Edits to a minibinder against a bacterial nucleotidyltransferase domain protein

The target is a bacterial polymerase beta nucleotidyltransferase domain-containing protein.

Target sequence: MSGASWGLSDTVLARVRAILAQEPRVEKAILFGSRAKGTHRAGSDIDVALVGAGLDVDALARLHRRFEESSIPYQVDLCWLAAVDHAALREHIERVGQVLYERTNPAEPSGQESGPCAA

Starting binder sequence: SMLIDFAKKMIERTERRVKEKTPAYIYAVNRSKEVISRMENGEDPPAAEAELKSLIEMMNEIVWPSQ

The predicted pose of the binder on its target:
């Protein structure tokens, strides 16, 4: 799924995905809302539902701060799917949601850690 | 605090997106504001952080109602 159908540039998408990758408990991120439905306006929020074992409010708070500190020119609105007991939200996301990010390996840190591994 | 900043975002989003002010809405939004105010004024009992997290979870469910 290209970012063009969501009204998002490749640069914006790369930055969103890079931030999500910094939180190892995020296994998958699903775009929903107007951008996923194709009804967005130019300034529409980026509505993202997070999936991952061990996700909690602290992880969401860290991600929110990282998005607020970024140069991404949109508000990124985060929610998370706790255990599967919120059926209505889960049904909506399964109906209109589109996978924005999926972690393919166990939580790998980004390459921007303290002290590069030059060797 | 990252928790307080996120709670404030959740309050703003809930107030903007939720049109029906159910008792759950009123409780979650008003109690969150009260807990944040106490935490910002240095009235930070050990349970305040846990309570705010629970309120954020409540708002997470309210903001994304079915259909």
């Amino acid at each position: 799924m290209s970012g063009a159908s969501w009204g998002l540039s490749d640069t914006v998408l790369a930055r969103v995905r890079a931030i999500l990758a910094q939180e190892p408990r995020v296994e998958k991120a699903i775009l929903f809302g107007s951008r996923a439905k194709g009804t967005h306006r130019a300034g529409s929020d980026i509505d993202v539902a997070l999936v991952g074992a061990g996700l909690d409010v602290d992880a969401l708070a860290r991600l929110h701060r990282r998005f607020e500190e970024s140069s991404i020119p949109y508000q990124v609105d985060l929610c998370w799917l706790a255990a599967v007991d919120h059926a209505a939200l889960r049904e909506h996301i399964e109906r209109v949601g589109q996978v924005l990010y999926e972690r393919t390996n166990p939580a790998e840190p980004s390459g921007q850690e303290s002290g590069p591994c030059a060797a | 605090s990252m928790l307080i900043d996120f709670a404030k975002k959740m309050i703003e989003r809930t107030e903007r997106r939720v049109k029906e002010k159910t008792p759950a809405y009123i409780y979650a939004v008003n109690r969150s504001k009260e807990v944040i105010s106490r935490m910002e004024n240095g009235e930070d009992p050990p349970a305040a952080e846990a309570e705010l997290k629970s309120l954020i979870e409540m708002m997470n469910e309210i903001v994304w109602p079915s259909q």

All structures here are computed, and every statement about binding is a prediction from those models rather than a measurement.

1. Leucine in place of Arg13, in the binder's first helix, is predicted to boost binding, and this design becomes the running best. Arginine forms a salt bridge with target Asp77 and a hydrogen bond to the backbone of target Leu78. Leucine only rests against Asp77, but binder Trp64 now lies against Leu78 and takes up the backbone bond. Binder Pro65 also meets target His86, while binder Ile56 leaves target Trp80. The shorter side chain may give Trp64 room to settle.

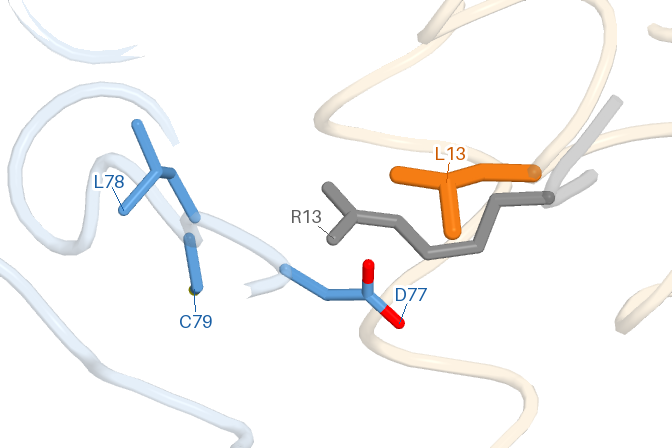
Leucine (orange) in place of binder Arg13 (gray), with target Asp77, Leu78 and Cys79 in blue. Throughout, dashed lines are the polar contacts of just the one model drawn; some don't hold up in repeat predictions, and the text doesn't count them.

2. Tyrosine in place of Trp64, in the binder's third helix, is predicted to diminish binding sharply. Tryptophan covers target Phe32, Asp77, Leu78 and Cys79. Tyrosine keeps only Phe32 and Cys79 and loses the bond to the Leu78 backbone, while binder Met2 slips off target Ala61. The smaller ring seems unable to span this patch.

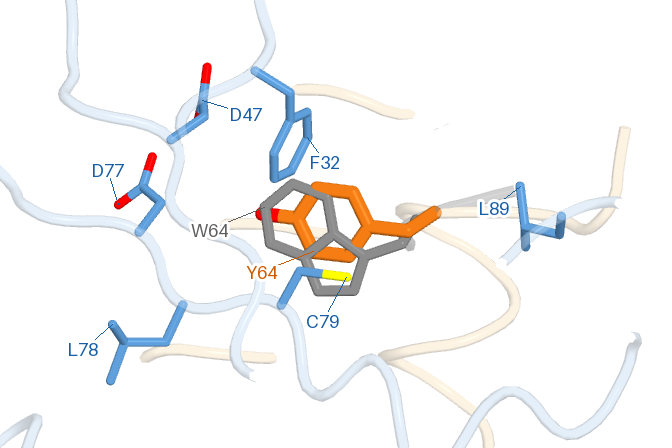
Tyrosine in place of binder Trp64, near target Phe32, Asp77, Leu78 and Cys79.

3. With arginine in place of Glu49, also in the binder's third helix, predicted binding is essentially unchanged, and the edit is not kept. Neither side chain makes lasting contact with the target, which probably explains why even a reversal of charge matters so little.

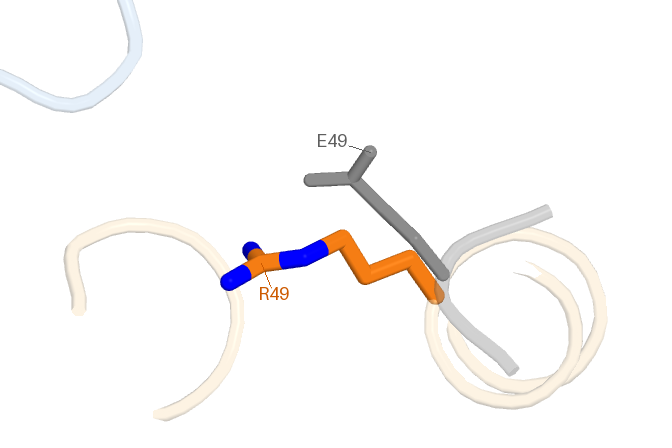
Arginine in place of binder Glu49, with no target residue close enough to draw.

4. Phenylalanine in place of binder Trp64 is predicted to diminish binding greatly. Its ring still finds target Phe32, Leu78 and Cys79 and adds Leu89, but it leaves Asp77 and has no donor for the hydrogen bond to the Leu78 backbone. Aromatic packing alone does not appear to replace what tryptophan supplies.

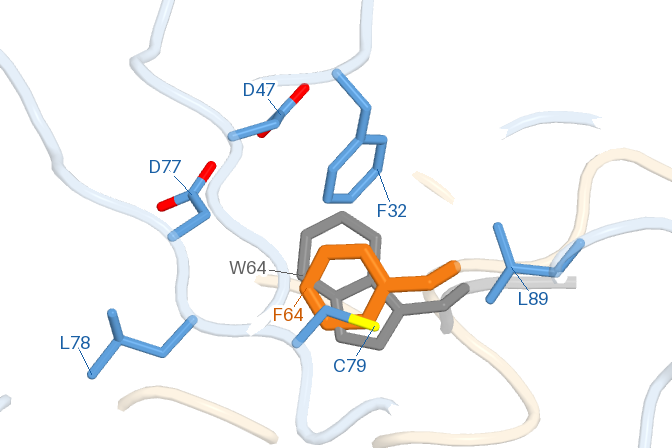
Phenylalanine in place of binder Trp64, among target Phe32, Leu78, Cys79 and Leu89.

5. In the binder's first helix, leucine in place of Lys9 is predicted to diminish binding by a wide margin. Lysine lies along target His64, hydrogen bonds to Gln75 and forms a salt bridge with Asp77. Leucine preserves only the His64 contact, suggesting that much of lysine's value lies in its charged tip.

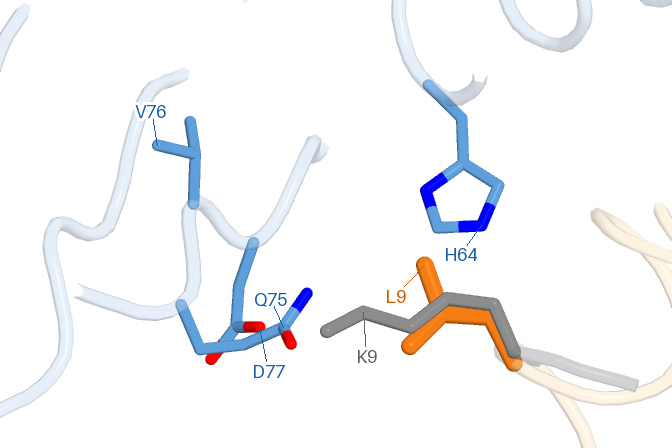
Leucine in place of binder Lys9, beside target His64, Gln75 and Asp77.

6. Isoleucine in place of Glu61, in the binder's third helix, leaves predicted binding about level and is not carried forward. In this design glutamate only grazes target Ala83, Val84 and Asp85, and isoleucine likewise skims Ala83 and Val84. The added hydrophobic surface apparently finds little to bury itself against.

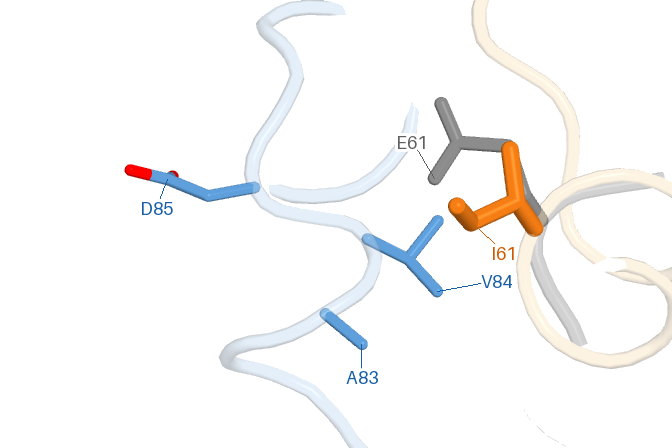
Isoleucine in place of binder Glu61, with target Ala83, Val84 and Asp85.

7. Valine in place of Phe6, in the binder's first helix, is predicted to diminish binding severely. The phenyl ring sits on a target helix, against Leu60, Ala61 and His64. The valine variant cannot be placed reliably on the target, so its contacts are unknown. A short, branched side chain plausibly leaves this patch uncovered, and valine also suits helices less well.

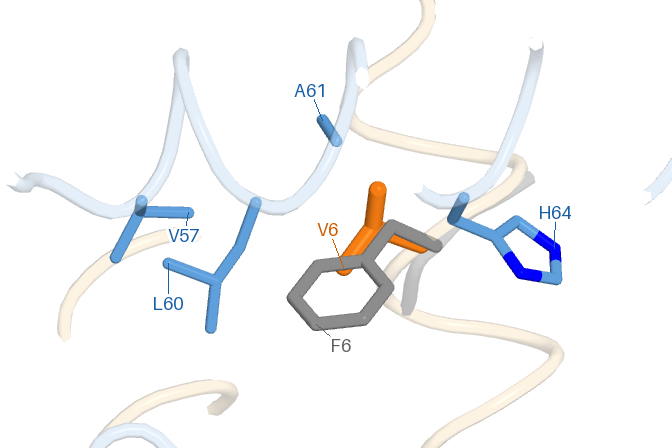
Valine in place of binder Phe6, laid onto the earlier design's pose, with target Leu60, Ala61 and His64.

8. At the binder's N-terminus, glutamate in place of Ser1 is predicted to diminish binding. Both residues only brush target Arg65, and no salt bridge forms despite the opposite charges of glutamate and arginine. The contacts do not explain the loss.

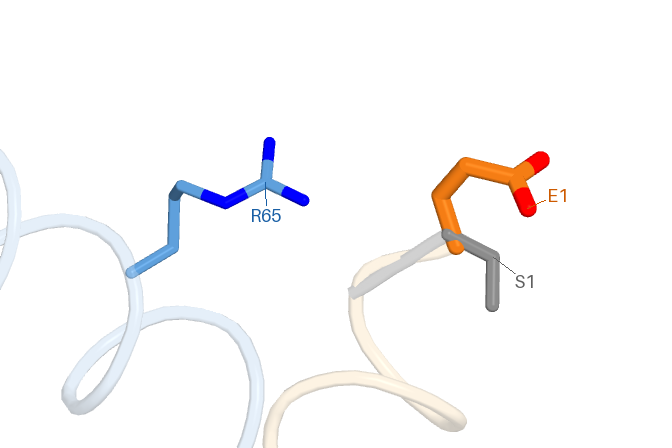
Glutamate in place of binder Ser1, near target Arg65.

9. Arginine in place of binder Lys9 makes little difference to predicted binding, so lysine stays. Arginine retains the contact with target His64, the hydrogen bond to Gln75 and the salt bridge with Asp77. It also pairs with target Asp45, and binder Pro65 meets target Leu89, without evident benefit. Set beside the leucine result, this suggests that the position needs a long, positively charged side chain.

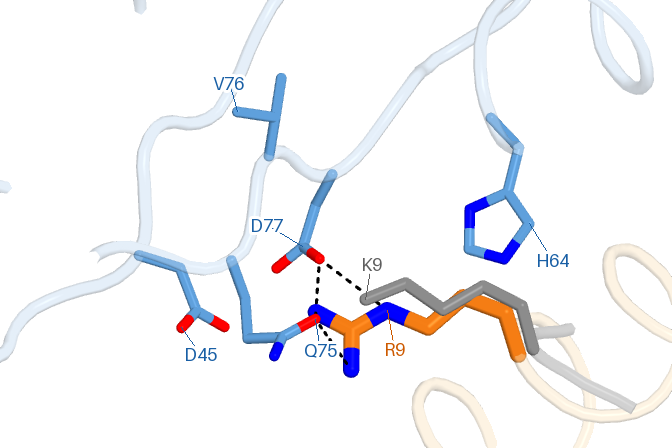
Arginine in place of binder Lys9, with target Asp45, His64, Gln75 and Asp77.

10. Threonine in place of Asp5, in the binder's first helix, and tyrosine in place of Trp64 are together predicted to diminish binding steeply. Threonine gives up aspartate's salt bridge with target Arg65 and hardly reaches His64 and Glu68. Tyrosine again loses target Asp77 and Leu78, though it picks up Leu89. Binder Met2 and Pro65 also part from target Ala61 and His86, respectively. Tyrosine alone is already very costly, so threonine's share is unclear.

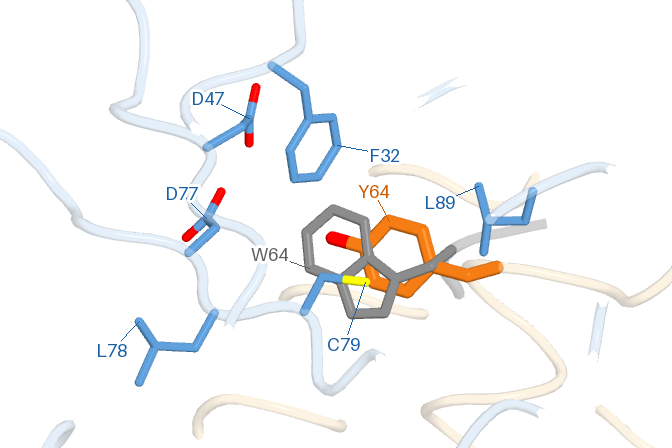
Tyrosine in place of binder Trp64, with target Phe32, Asp77, Leu78, Cys79 and Leu89.

11. Valine in place of Glu57, in the binder's third helix, is predicted to boost binding and joins Leu13 in the running best. Glutamate lies against the target's Val57 and Trp80, nonpolar neighbors that offer its charge no partner. The new valine touches only Trp80, and binder Trp64 gains contact with target Asp47. Removing a charge from beside a hydrophobic surface is a plausible reason for the gain.

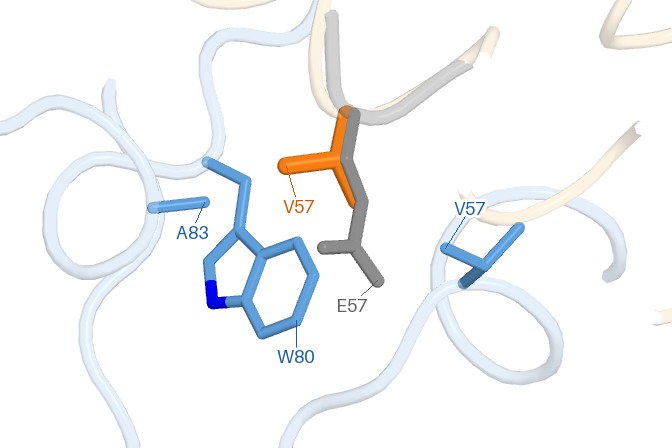
Valine in place of binder Glu57, beside the target's Val57, Trp80 and Ala83.

12. Combining tyrosine in place of Trp64 with methionine in place of Ser66, near the binder's C-terminus, is predicted to diminish binding heavily. Methionine trades serine's contact with target His86 for Ala88, Leu89 and His92. Tyrosine this time keeps most of tryptophan's contacts, including the bond to the target Leu78 backbone, but loses Asp47, and binder Arg16 no longer pairs with target Asp77. The edits cannot be separated here, though keeping that backbone bond is evidently not enough.

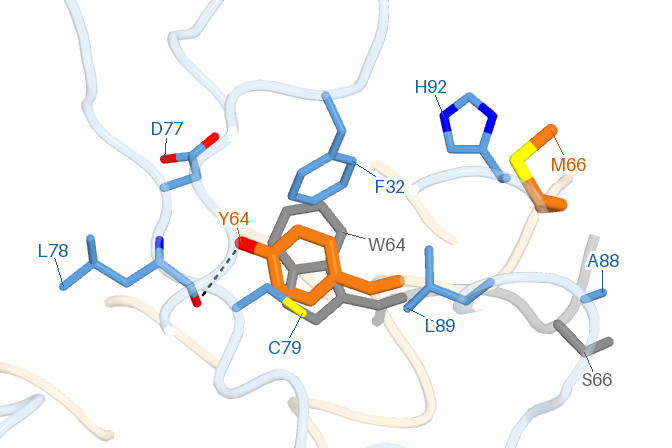
Tyrosine in place of binder Trp64 and methionine in place of Ser66, with target Phe32, Leu78, Ala88, Leu89 and His92.

13. Predicted binding holds steady with threonine in place of Pro45, and the running best stays as it is. The position lies in a binder loop where neither residue has a stable contact with the target, so there seems little to gain or lose.

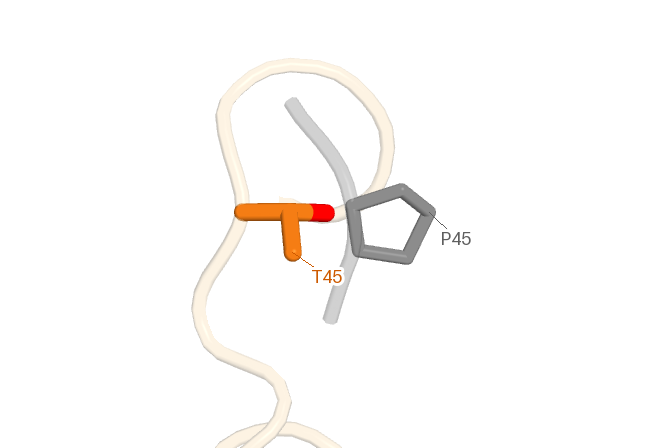
Threonine in place of binder Pro45, with no target residue near enough to show.

14. Valine in place of Asn60, in the binder's third helix, is predicted to diminish binding strongly. Asparagine rests on target Trp80 and hydrogen bonds to its backbone. Valine's side chain cannot make that bond and only skims target Trp80 and Val84. Binder Trp64 also loses its hold on target Leu78, and binder Arg16 its salt bridge with target Asp77. The small amide may help align the surrounding interface.

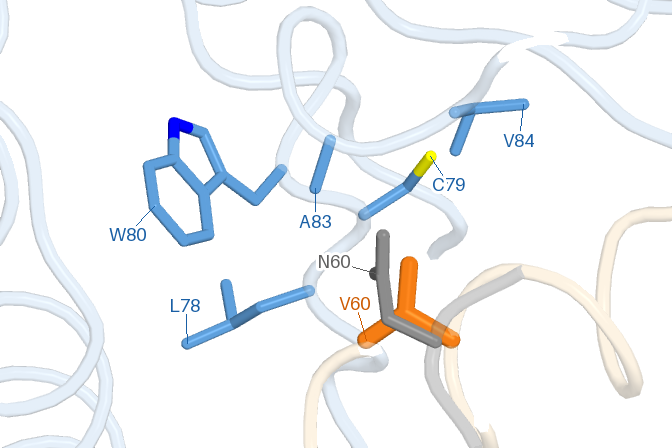
Valine in place of binder Asn60, near target Leu78, Trp80 and Val84.

15. Tryptophan in place of binder Asp5 is predicted to diminish binding greatly. The large ring spreads over target His64, Arg65 and Glu68, but the salt bridge with Arg65 is gone. Binder Lys9 loses target His64 and Gln75, and binder Met2 loses target Arg62. The extra bulk appears to make its contacts at its neighbors' expense.

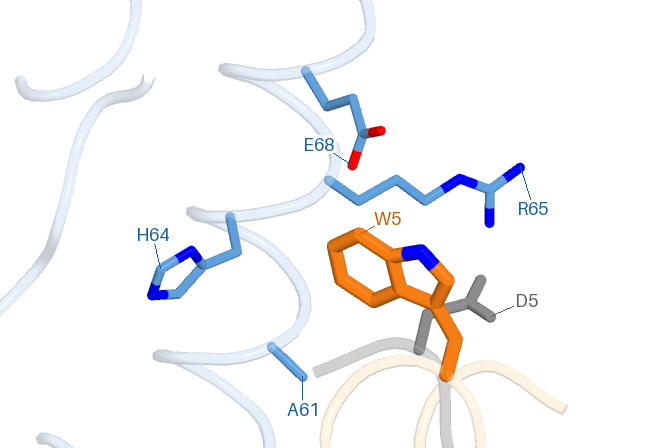
Tryptophan in place of binder Asp5, with target His64, Arg65 and Glu68.

16. Together, threonine in place of binder Pro45 and glycine in place of Pro65 are predicted to boost binding, and both enter the running best. Position 45 still has no lasting target contact. Late in the third helix, Pro65 just brushes target Leu89, while glycine lightly touches target Val84 and His86. Threonine alone is neutral in trial 13, which points to glycine or the combination. Such faint contacts explain little, but removing a rigid proline may relax the backbone beside binder Trp64.

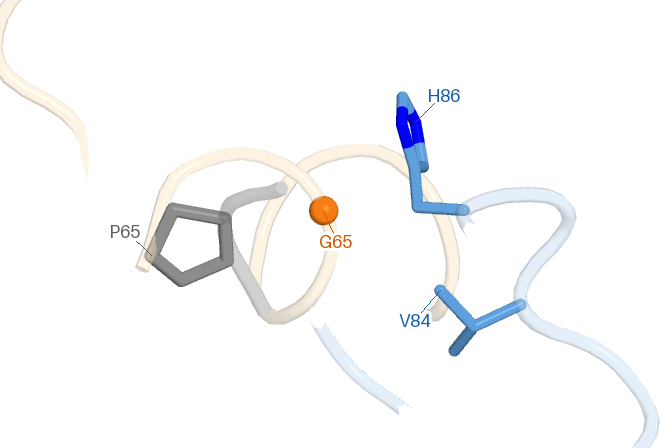
Glycine in place of binder Pro65, near target Val84 and His86.

17. Methionine in place of binder Phe6, paired with isoleucine in place of Lys9, is predicted to diminish binding. Methionine covers the same target residues as the ring: Leu60, Ala61 and His64. Isoleucine meets target His64 and Glu68 but forfeits the polar links to Gln75 and Asp77. Elsewhere, binder Arg16 reaches target Gln75 and binder Trp64 reaches target Val84. The lost charge is a likely cause, given trial 5, although neither edit is tested alone.

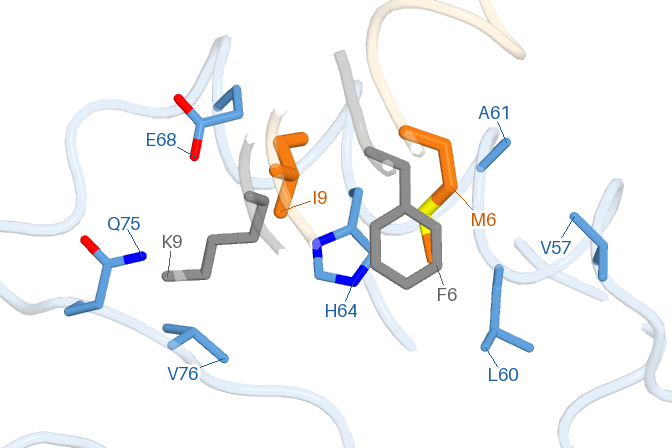
Methionine in place of binder Phe6 and isoleucine in place of Lys9, with target Leu60, Ala61, His64, Glu68 and Gln75.

18. Asparagine in place of binder Glu61, along with threonine in place of Trp64, is predicted to diminish binding sharply. In the running best, Glu61 now lies against target Val84 and Asp85 and hydrogen bonds to His86 and the Asp85 backbone, whereas asparagine scarcely reaches that loop. Threonine keeps only target Cys79 from tryptophan's broad footprint. New contacts from binder Val57 to target Trp80 and binder Gln67 to target Phe32 do not compensate. Losing tryptophan could account for the drop, but both edits may contribute.

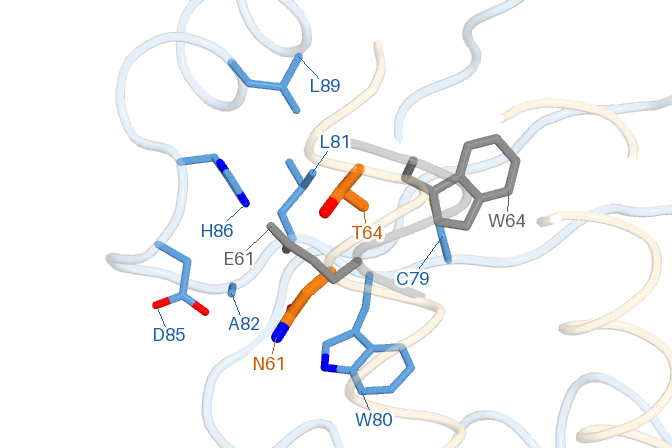
Threonine in place of binder Trp64 and asparagine in place of Glu61, with target Cys79, Trp80, Asp85 and His86.

The best design overall comes from trial 16 and is predicted to bind far better than the start. It carries leucine in place of Arg13, threonine in place of Pro45, valine in place of Glu57 and glycine in place of Pro65, and its interface is modeled with confidence.

Final binder sequence: SMLIDFAKKMIELTERRVKEKTPAYIYAVNRSKEVISRMENGEDTPAAEAELKSLIVMMNEIVWGSQ

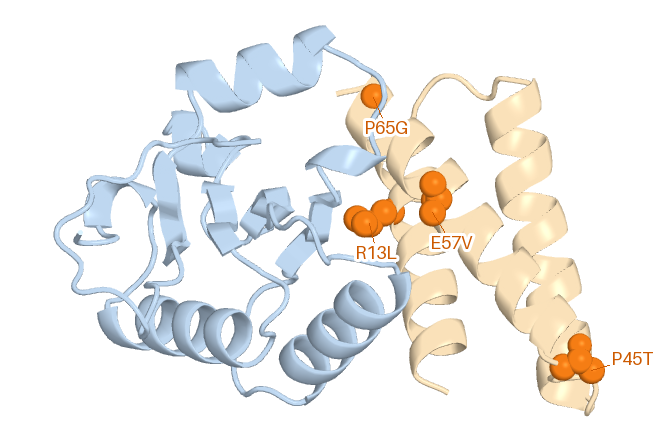
The whole final complex, with the target pale blue, the binder pale orange and the side chains that differ from the start as orange spheres.

Against this target, the predictions favor tryptophan at binder position 64, where it spans target Phe32, Asp47, Asp77, Leu78 and Cys79 and bonds to the Leu78 backbone. Every design without it fares far worse, even with another aromatic ring. Nearby, they favor asparagine at 60, whose amide can engage the backbone of target Trp80.

Along the first helix, they favor a large hydrophobic residue such as phenylalanine at 6, and lysine or arginine at 9 to reach target Gln75 and Asp77. Aspartate at 5 complements target Arg65. Binder Arg16 and Arg17 pair with the target's acidic patch of Asp45, Asp47 and Asp77, and binder Lys53 with target Asp58, though no trial edits them.

The predicted gains come from residues near these anchors: leucine at 13, valine at 57 and, in company with Thr45, glycine at 65. The changes to avoid are replacing Trp64, shrinking Phe6 to a small branched residue, making position 9 or 60 nonpolar, adding bulk at 5 and putting glutamate at 1.